Side-chain swaps in a minibinder against the AZC_3085 GGDEF domain

An arginine on a beta strand marks this site, offering a binder both a surface to lean against and a backbone to hydrogen-bond with. It belongs to the target, the GGDEF domain of the uncharacterized protein AZC_3085 from Azorhizobium caulinodans.

Target sequence: GAVVLMLRDLGVVKTSFGDDWAEPMIVETANLLSRMLPQEACLGRTGESEFTVVTWQPGAAAELAETLIGRLRSAIESGGRRFYLRVGLGVVERPGDATYLLRDAEMAARDCRDGHLLHFAEH

Starting minibinder, 83 residues: SSAVRRIFYYSPFSRKLFRLAAEKGKPVVIRVDNREIDRLFERYPEYVDEMAELVLELLERGKYSDEEIVRRVKEKIEELEAR

Backbone model:
């Protein structure tokens, strides 16, 4: 199966606040995904605002997506700042060619409109 | 944490690496934070598959810096140019 995570606000953050503010979003998303990886998974950045996980264990992609949805309701902290990641998530659970899985999961993530607003809080 | 030094670099090349890893069933985290690799893939499109295979192998081993990966990719290109 596959999970695609798209950061909705990365372009706006880069344009409005610069790369110094956008890079923590990228870094913390990658760190979060790395910590949550199931056994036998491939994680990569597949677009400027996109991360993809491929899993081979049945049900692992759906479980990861459910865990991500729950975690992303809470703020992410980096460098004394708090922000919420607004994301699109796409999940595909069928076995198949990795090319088709990626395509289908990316389409699902792009169509997903729900997300959290980006908030900055300093300590 | 040293997360800043492990930023996932994005390029069309990183997407190709991901597809190759996924097709081969390789449980690997694709992270390259050096644009020089992307420039090499742009400069030598005829060796994209060989370069991608080498980068994946090095990432699987997990003990190579991005600078070491770049050096080995350049050596591979020189080897391919010499045949």

All structures and outcomes here were computed, so every statement about binding is a prediction rather than a measurement.

That arginine, R45, lay in the target strand running from A41 to G47. In the starting model, the binder's F8 and Y10 gathered around it from a loop, and F18, on the binder's first helix, covered the middle of the strand and the neighboring V54. Binder residues V28 and I30 made backbone hydrogen bonds near the strand's beginning. A script chose the swaps, and each trial was built on and compared with the best design so far, the current lead.

Trial 1 made the swap Y10→D, replacing a tyrosine that lay along target R45, T46, G47 and E48. Computed binding went up, and this became the current lead. The aspartate stayed against R45 and G47 and hydrogen-bonded to the backbone of E48. Meanwhile, binder R15 lost its hydrogen bond to target T46 and its salt bridges to E50 and E106. A carboxylate is a good partner for a backbone amide in a turn, which may have outweighed those losses.

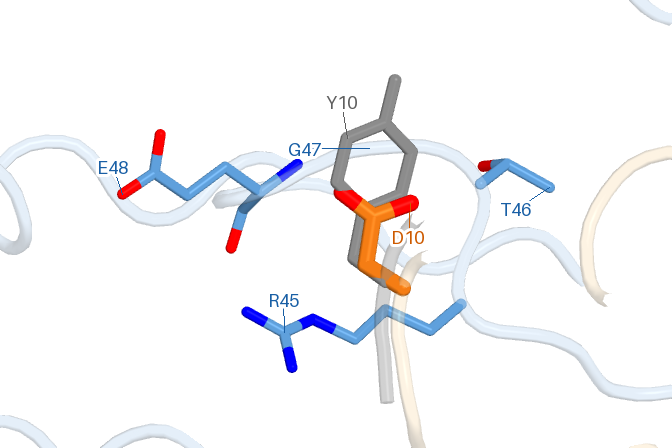
Y10→D, with the old side chain in gray, the new one in orange, and target R45, T46, G47 and E48 in blue. The close-ups each come from a single predicted structure, whose polar contacts are dashed; the text counts only contacts that most of the models share.

Trial 2 combined D10→Y, giving up that bond to target E48, with P45→L at a binder loop position that had no steady partner. The pair was predicted to be harmless, and the current lead stood. Tyrosine resumed its old contacts, L45 stayed clear of the target, and binder V4 and I7 met the target helix at N31 and I26. The tie sat oddly with trial 1, and the contacts did not settle why.

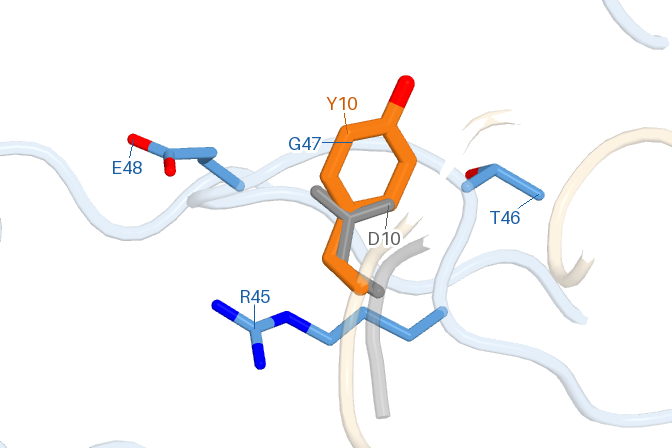
D10→Y beside target R45, T46, G47 and E48.

Trial 3 paired D10→A with A22→V. The aspartate had held the target's G47–E48 turn, while A22, on the first helix, only grazed target C42, V54, W56 and A98. The combination probably underperformed in silico and was dropped. V22 settled against C42, V54 and A98, but A10 kept only target R45. Letting go of the turn was a plausible cost, though this trial could not separate the swaps.

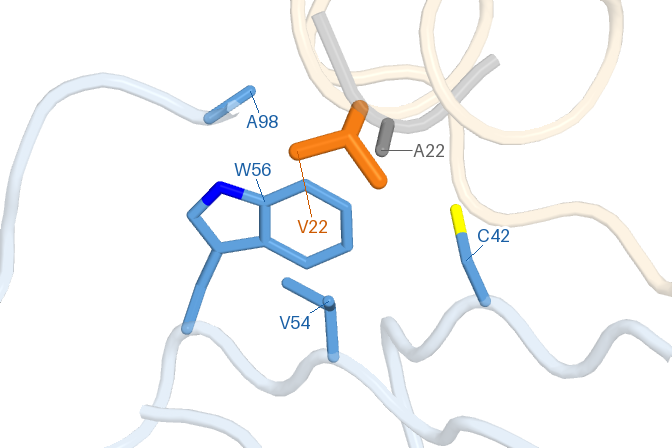
A22→V among target C42, V54, W56 and A98.

In trial 4, G25→K put a long side chain on a binder loop glycine that had just brushed target W56. The design was predicted to bind better and became the current lead. The lysine lay against W56, binder A21 gained contact with target C42, and binder P27 eased away from target E40. Lysine's methylene groups can cover an indole ring as glycine cannot, which was the likely benefit.

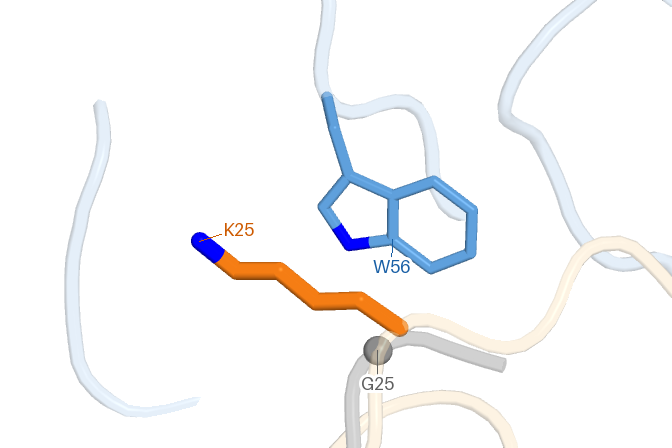
G25→K next to target W56.

Trial 5 tested A22→V alone, with the alanine now resting on target V54. Computed binding hardly moved, so alanine stayed. The valine reached target A98 as well as V54, while binder A21 slipped off target C42. There seemed to be room for a slightly larger side chain but no reward for it, which cast suspicion on D10→A in trial 3.

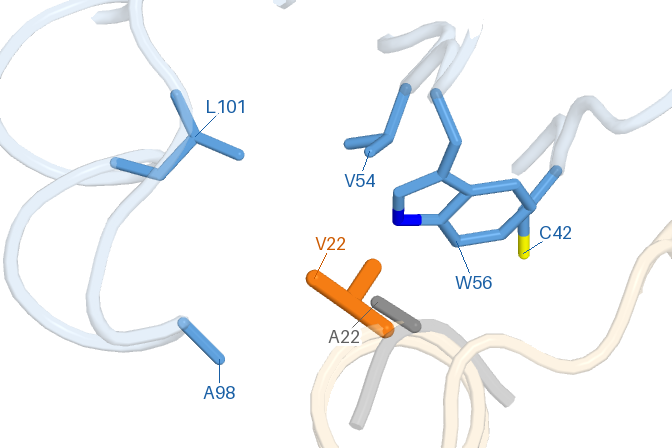
A22→V with target C42, V54, W56, A98 and L101.

Trial 6 brought D10→Y together with P12→E. The aspartate was still bonded to the backbone of target E48, and P12, early in the first helix, had no lasting target contact. This design outperformed the current lead in silico, and both swaps were carried forward. Y10 again spanned target R45 through E48, while E12 found no partner. Binder R15 regained its salt bridge to target E106, binder F8 added target G44, and binder I7 met target E23. Glutamate often suits the start of a helix and may have helped position this one, but neither swap was tested alone in this background, so the credit belonged to the pair.

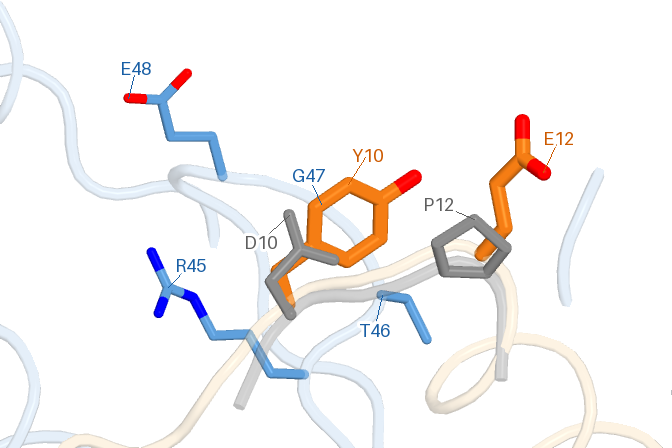
D10→Y and P12→E, with target R45, T46, G47 and E48.

Trial 7 reversed a charge on the binder's fourth helix with E78→R, at a position outside the interface. The swap was predicted to be harmless and was not kept. The arginine did not engage the target either, which probably explained the tie. Binder Y10 lost touch with target E48 at no evident cost.

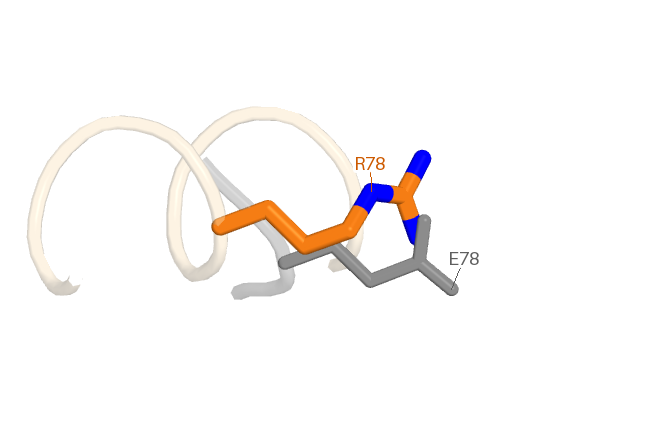
E78→R, with no target residue near enough to draw.

Trial 8 applied K25→G, removing the side chain that leaned on target W56. Computed binding fell sharply, and the lysine was retained. Glycine scarcely reached the tryptophan, and contacts gained elsewhere, such as binder F18 with target L102, did not compensate. With trial 4, this tested the same exchange in both directions, and both results suggested that covering W56 mattered.

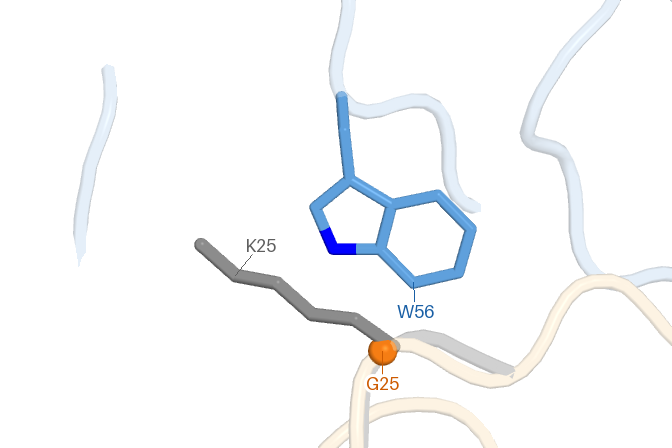
K25→G next to target W56.

Trial 9 used Y10→S to shorten the residue that stretched from target R45 to E48. The design was predicted to bind far worse and was set aside. Serine touched R45 and hydrogen-bonded to the backbone of G47, but covered little else. Binder R15 lost its bond to target T46, and binder R5 ended up near the like charges of target K14 and R45. A hydrogen bond alone was apparently not enough. Tyrosine and aspartate had both rested against R45 and G47 together, a fit that neither serine nor alanine achieved.

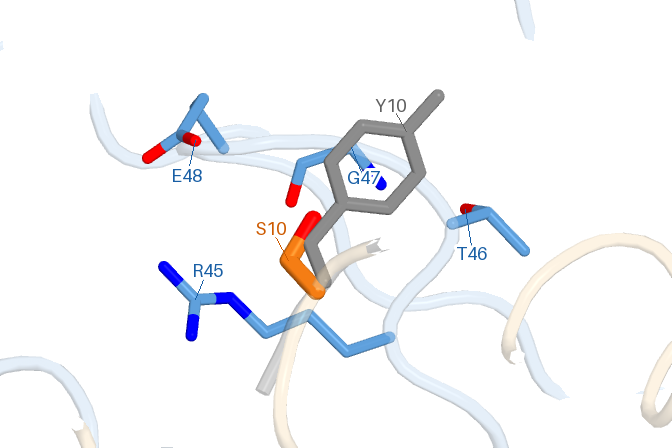
Y10→S beside target R45, T46, G47 and E48.

Trial 10 made E23→A on the binder's first helix, where the glutamate by now only skimmed target A98 and T99. Predicted binding was about the same, and the current lead was unchanged. The alanine made glancing contact with A98. This glutamate had hydrogen-bonded to T99 in the starting model, but here it appeared dispensable.

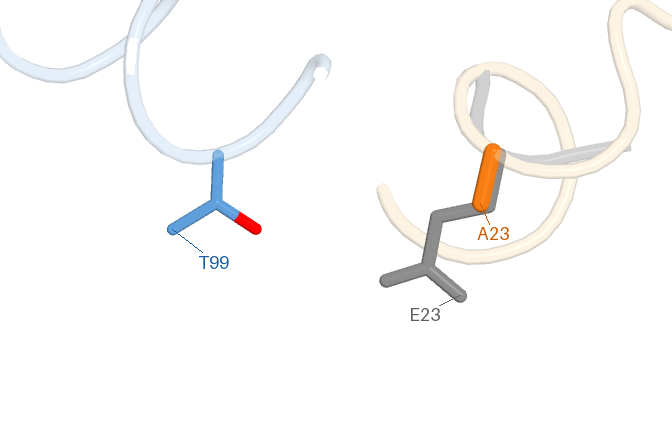
Binder swap E23→A near target T99.

Trial 11 introduced V28→F at a binder loop residue whose backbone paired with target A41 and L43. The swap was predicted to be very harmful, and valine stayed. Those backbone bonds survived, but the binder's N-terminal loop rearranged: residues 5 to 7 made backbone hydrogen bonds to target E23, and F8 lost target G44 and F51. The local contacts did not explain the drop. Beta-branched valine favors an extended backbone, and a bulky ring may have disturbed how the binder sat as a whole.

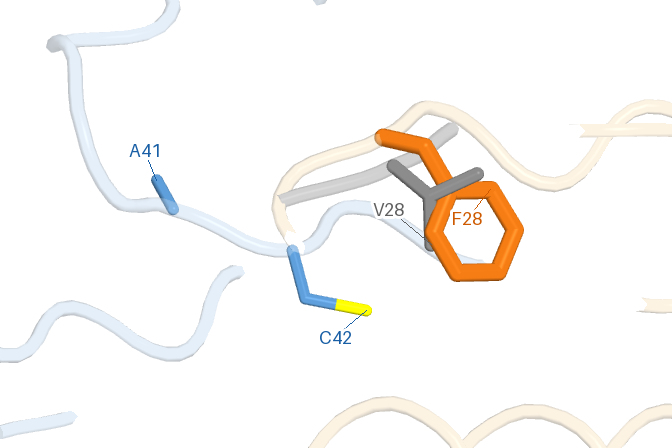
V28→F alongside target A41 and C42.

Trial 12 turned to that N-terminal loop with I7→P, replacing an isoleucine that touched target E23. Computed binding held level, and the swap was not adopted. Proline rested on target V27 instead, one turn along the same helix. One peripheral contact seemed to serve about as well as another.

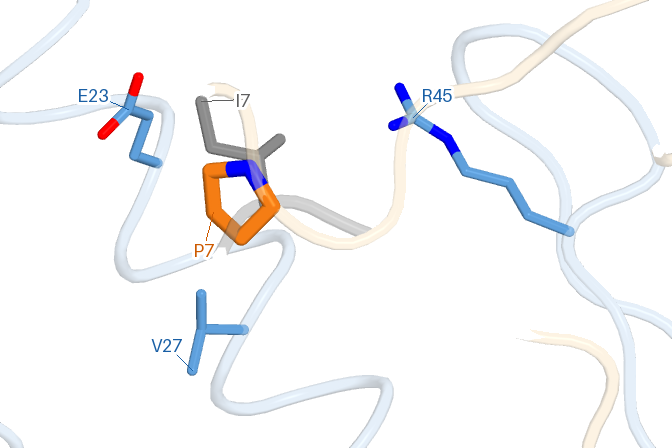
I7→P with target E23, V27 and R45.

Trial 13 repeated I7→P and added S14→N. The isoleucine had lain against target E23, and S14, on the first helix, had lightly touched target R45. The pair was predicted to be probably harmful and was left behind. P7 only grazed target V27 and N14 had no steady partner, although binder R5 picked up polar contacts with target E28 and S78. Since proline alone had been tolerated, the asparagine or the combination was the likelier cause of any loss.

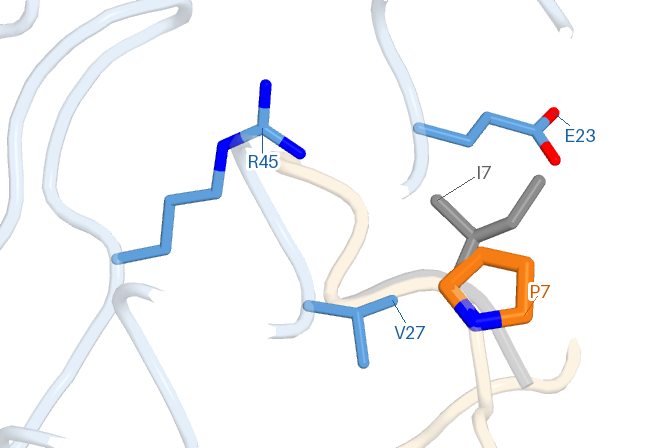
I7→P in the trial 13 design, with target E23, V27 and R45.

Trial 14 placed two rings near the binder's N terminus, S1→H and A3→Y, where neither original residue engaged the target. The design underperformed in silico and was discarded. The new side chains found nothing to hold either. Further along, binder R6 formed a salt bridge with target E23, while F8 and Y10 lost target G44 and E48, respectively. Each of those losses had also occurred in neutral trials, so the contacts gave no clear explanation.

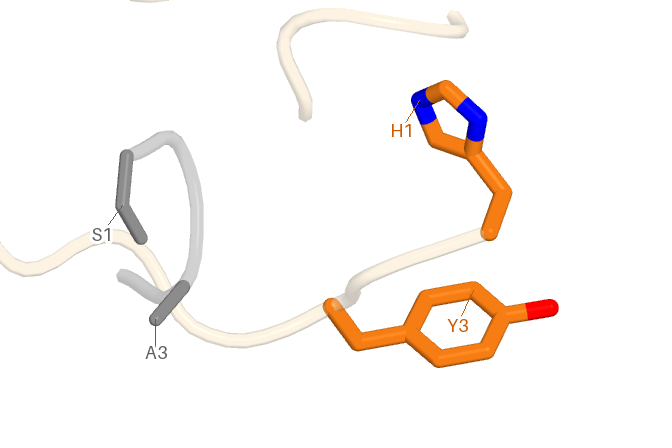
S1→H and A3→Y, with the old binder laid onto the new pose and no target residue near enough to draw.

In trial 15, K25→F exchanged the lysine on target W56 for an aromatic ring. The design was predicted to bind about equally well, and lysine remained in the current lead. Phenylalanine also lay against W56. Taken with the glycine results, this suggested that the position needed a side chain large enough to cover the tryptophan, and that a positive charge was optional.

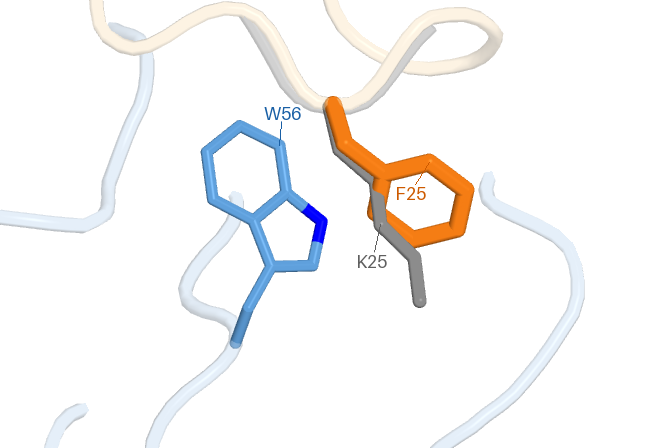
K25→F next to target W56.

Trial 16 changed the next two binder loop residues, K26→M and P27→F. Both had made faint contact with target A41 and W56, with K26 also near C42 and P27 near E40. Computed binding dropped steeply, and neither swap was kept. The binder could not be placed reliably on the target, so there were no new contacts to interpret. Losing proline's rigidity may have unsettled the loop between K25 and the paired backbone at V28, but the methionine could also have been responsible.

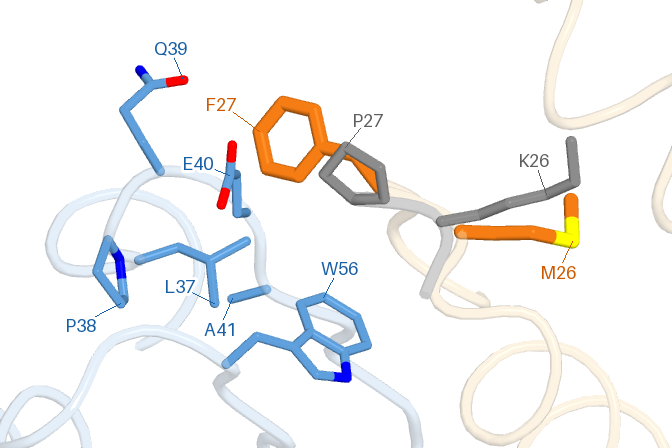
K26→M and P27→F, with target L37, P38, Q39, E40, A41 and W56.

Trial 17 tried I7→L, an isomer of the residue touching target E23. It was predicted to be harmless, and the current lead stood. Leucine made no lasting contact, while binder V4 moved onto target E23 and V27. As in trial 12, the loop seemed able to meet this helix in several roughly equivalent ways.

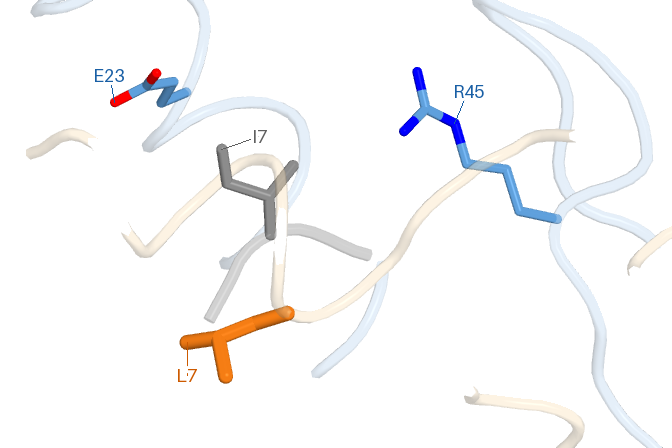
I7→L with target E23 and R45.

Trial 18 combined I7→A, trimming the side chain on target E23, with E60→R on the binder's third helix, where the glutamate had no target partner. The design was predicted to bind worse and was not carried forward. A7 merely brushed target E23, I26 and V27, and R60 stayed out of the interface. Binder R5 came close to target R45, a possible source of repulsion. The smaller side chain or the charge reversal could have been at fault, as neither was tried alone.

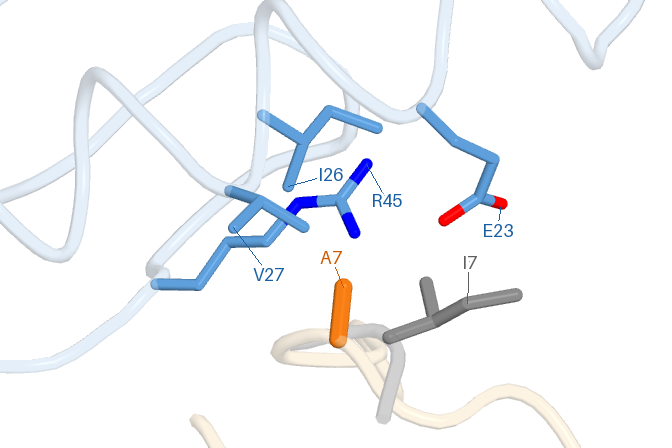
I7→A with target E23, I26, V27 and R45.

The best design overall came from trial 6. It differed from the start only by P12→E and G25→K, since position 10 had returned to tyrosine. It was predicted to bind far better than the starting design, with moderate confidence in the modelled interface.

Final sequence: SSAVRRIFYYSEFSRKLFRLAAEKKKPVVIRVDNREIDRLFERYPEYVDEMAELVLELLERGKYSDEEIVRRVKEKIEELEAR

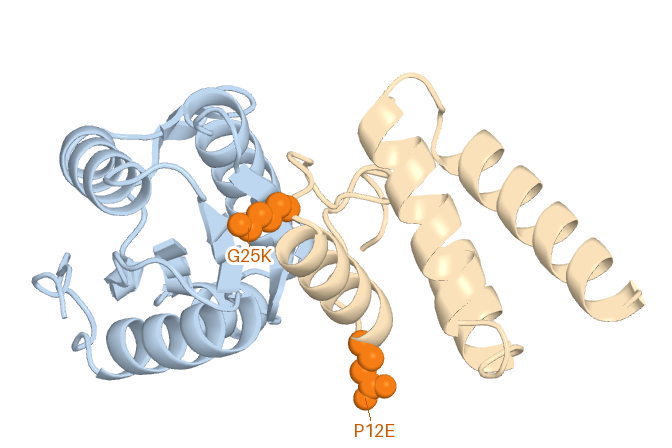
The whole final complex, with the target in pale blue, the binder in pale orange, and the side chains that differ from the start as orange spheres.

The predictions favored a binder that followed the target's A41–G47 strand and held on at both ends. At one end, binder F8 sat among target A30, G44, R45 and F51, Y10 covered the turn, and R15 reached target T46 and E106. Aspartate also served at position 10 in earlier designs. In the middle, binder F18 covered the strand and target V54, with a small hydrophobic residue beside it at position 22. F8, R15 and F18 were never swapped, so their importance was inferred from contacts alone. At the other end, binder V28 and I30 paired with the target backbone, V29 lay on target L43, and position 25 needed a substantial side chain, lysine or phenylalanine, against target W56.

The predictions argued most clearly against glycine at binder position 25, serine at 10, phenylalanine at 28, and the combined K26→M and P27→F. They favored keeping E12 together with Y10, tolerated isoleucine, leucine or proline at 7, and went against adding a pair of rings at the binder's N terminus.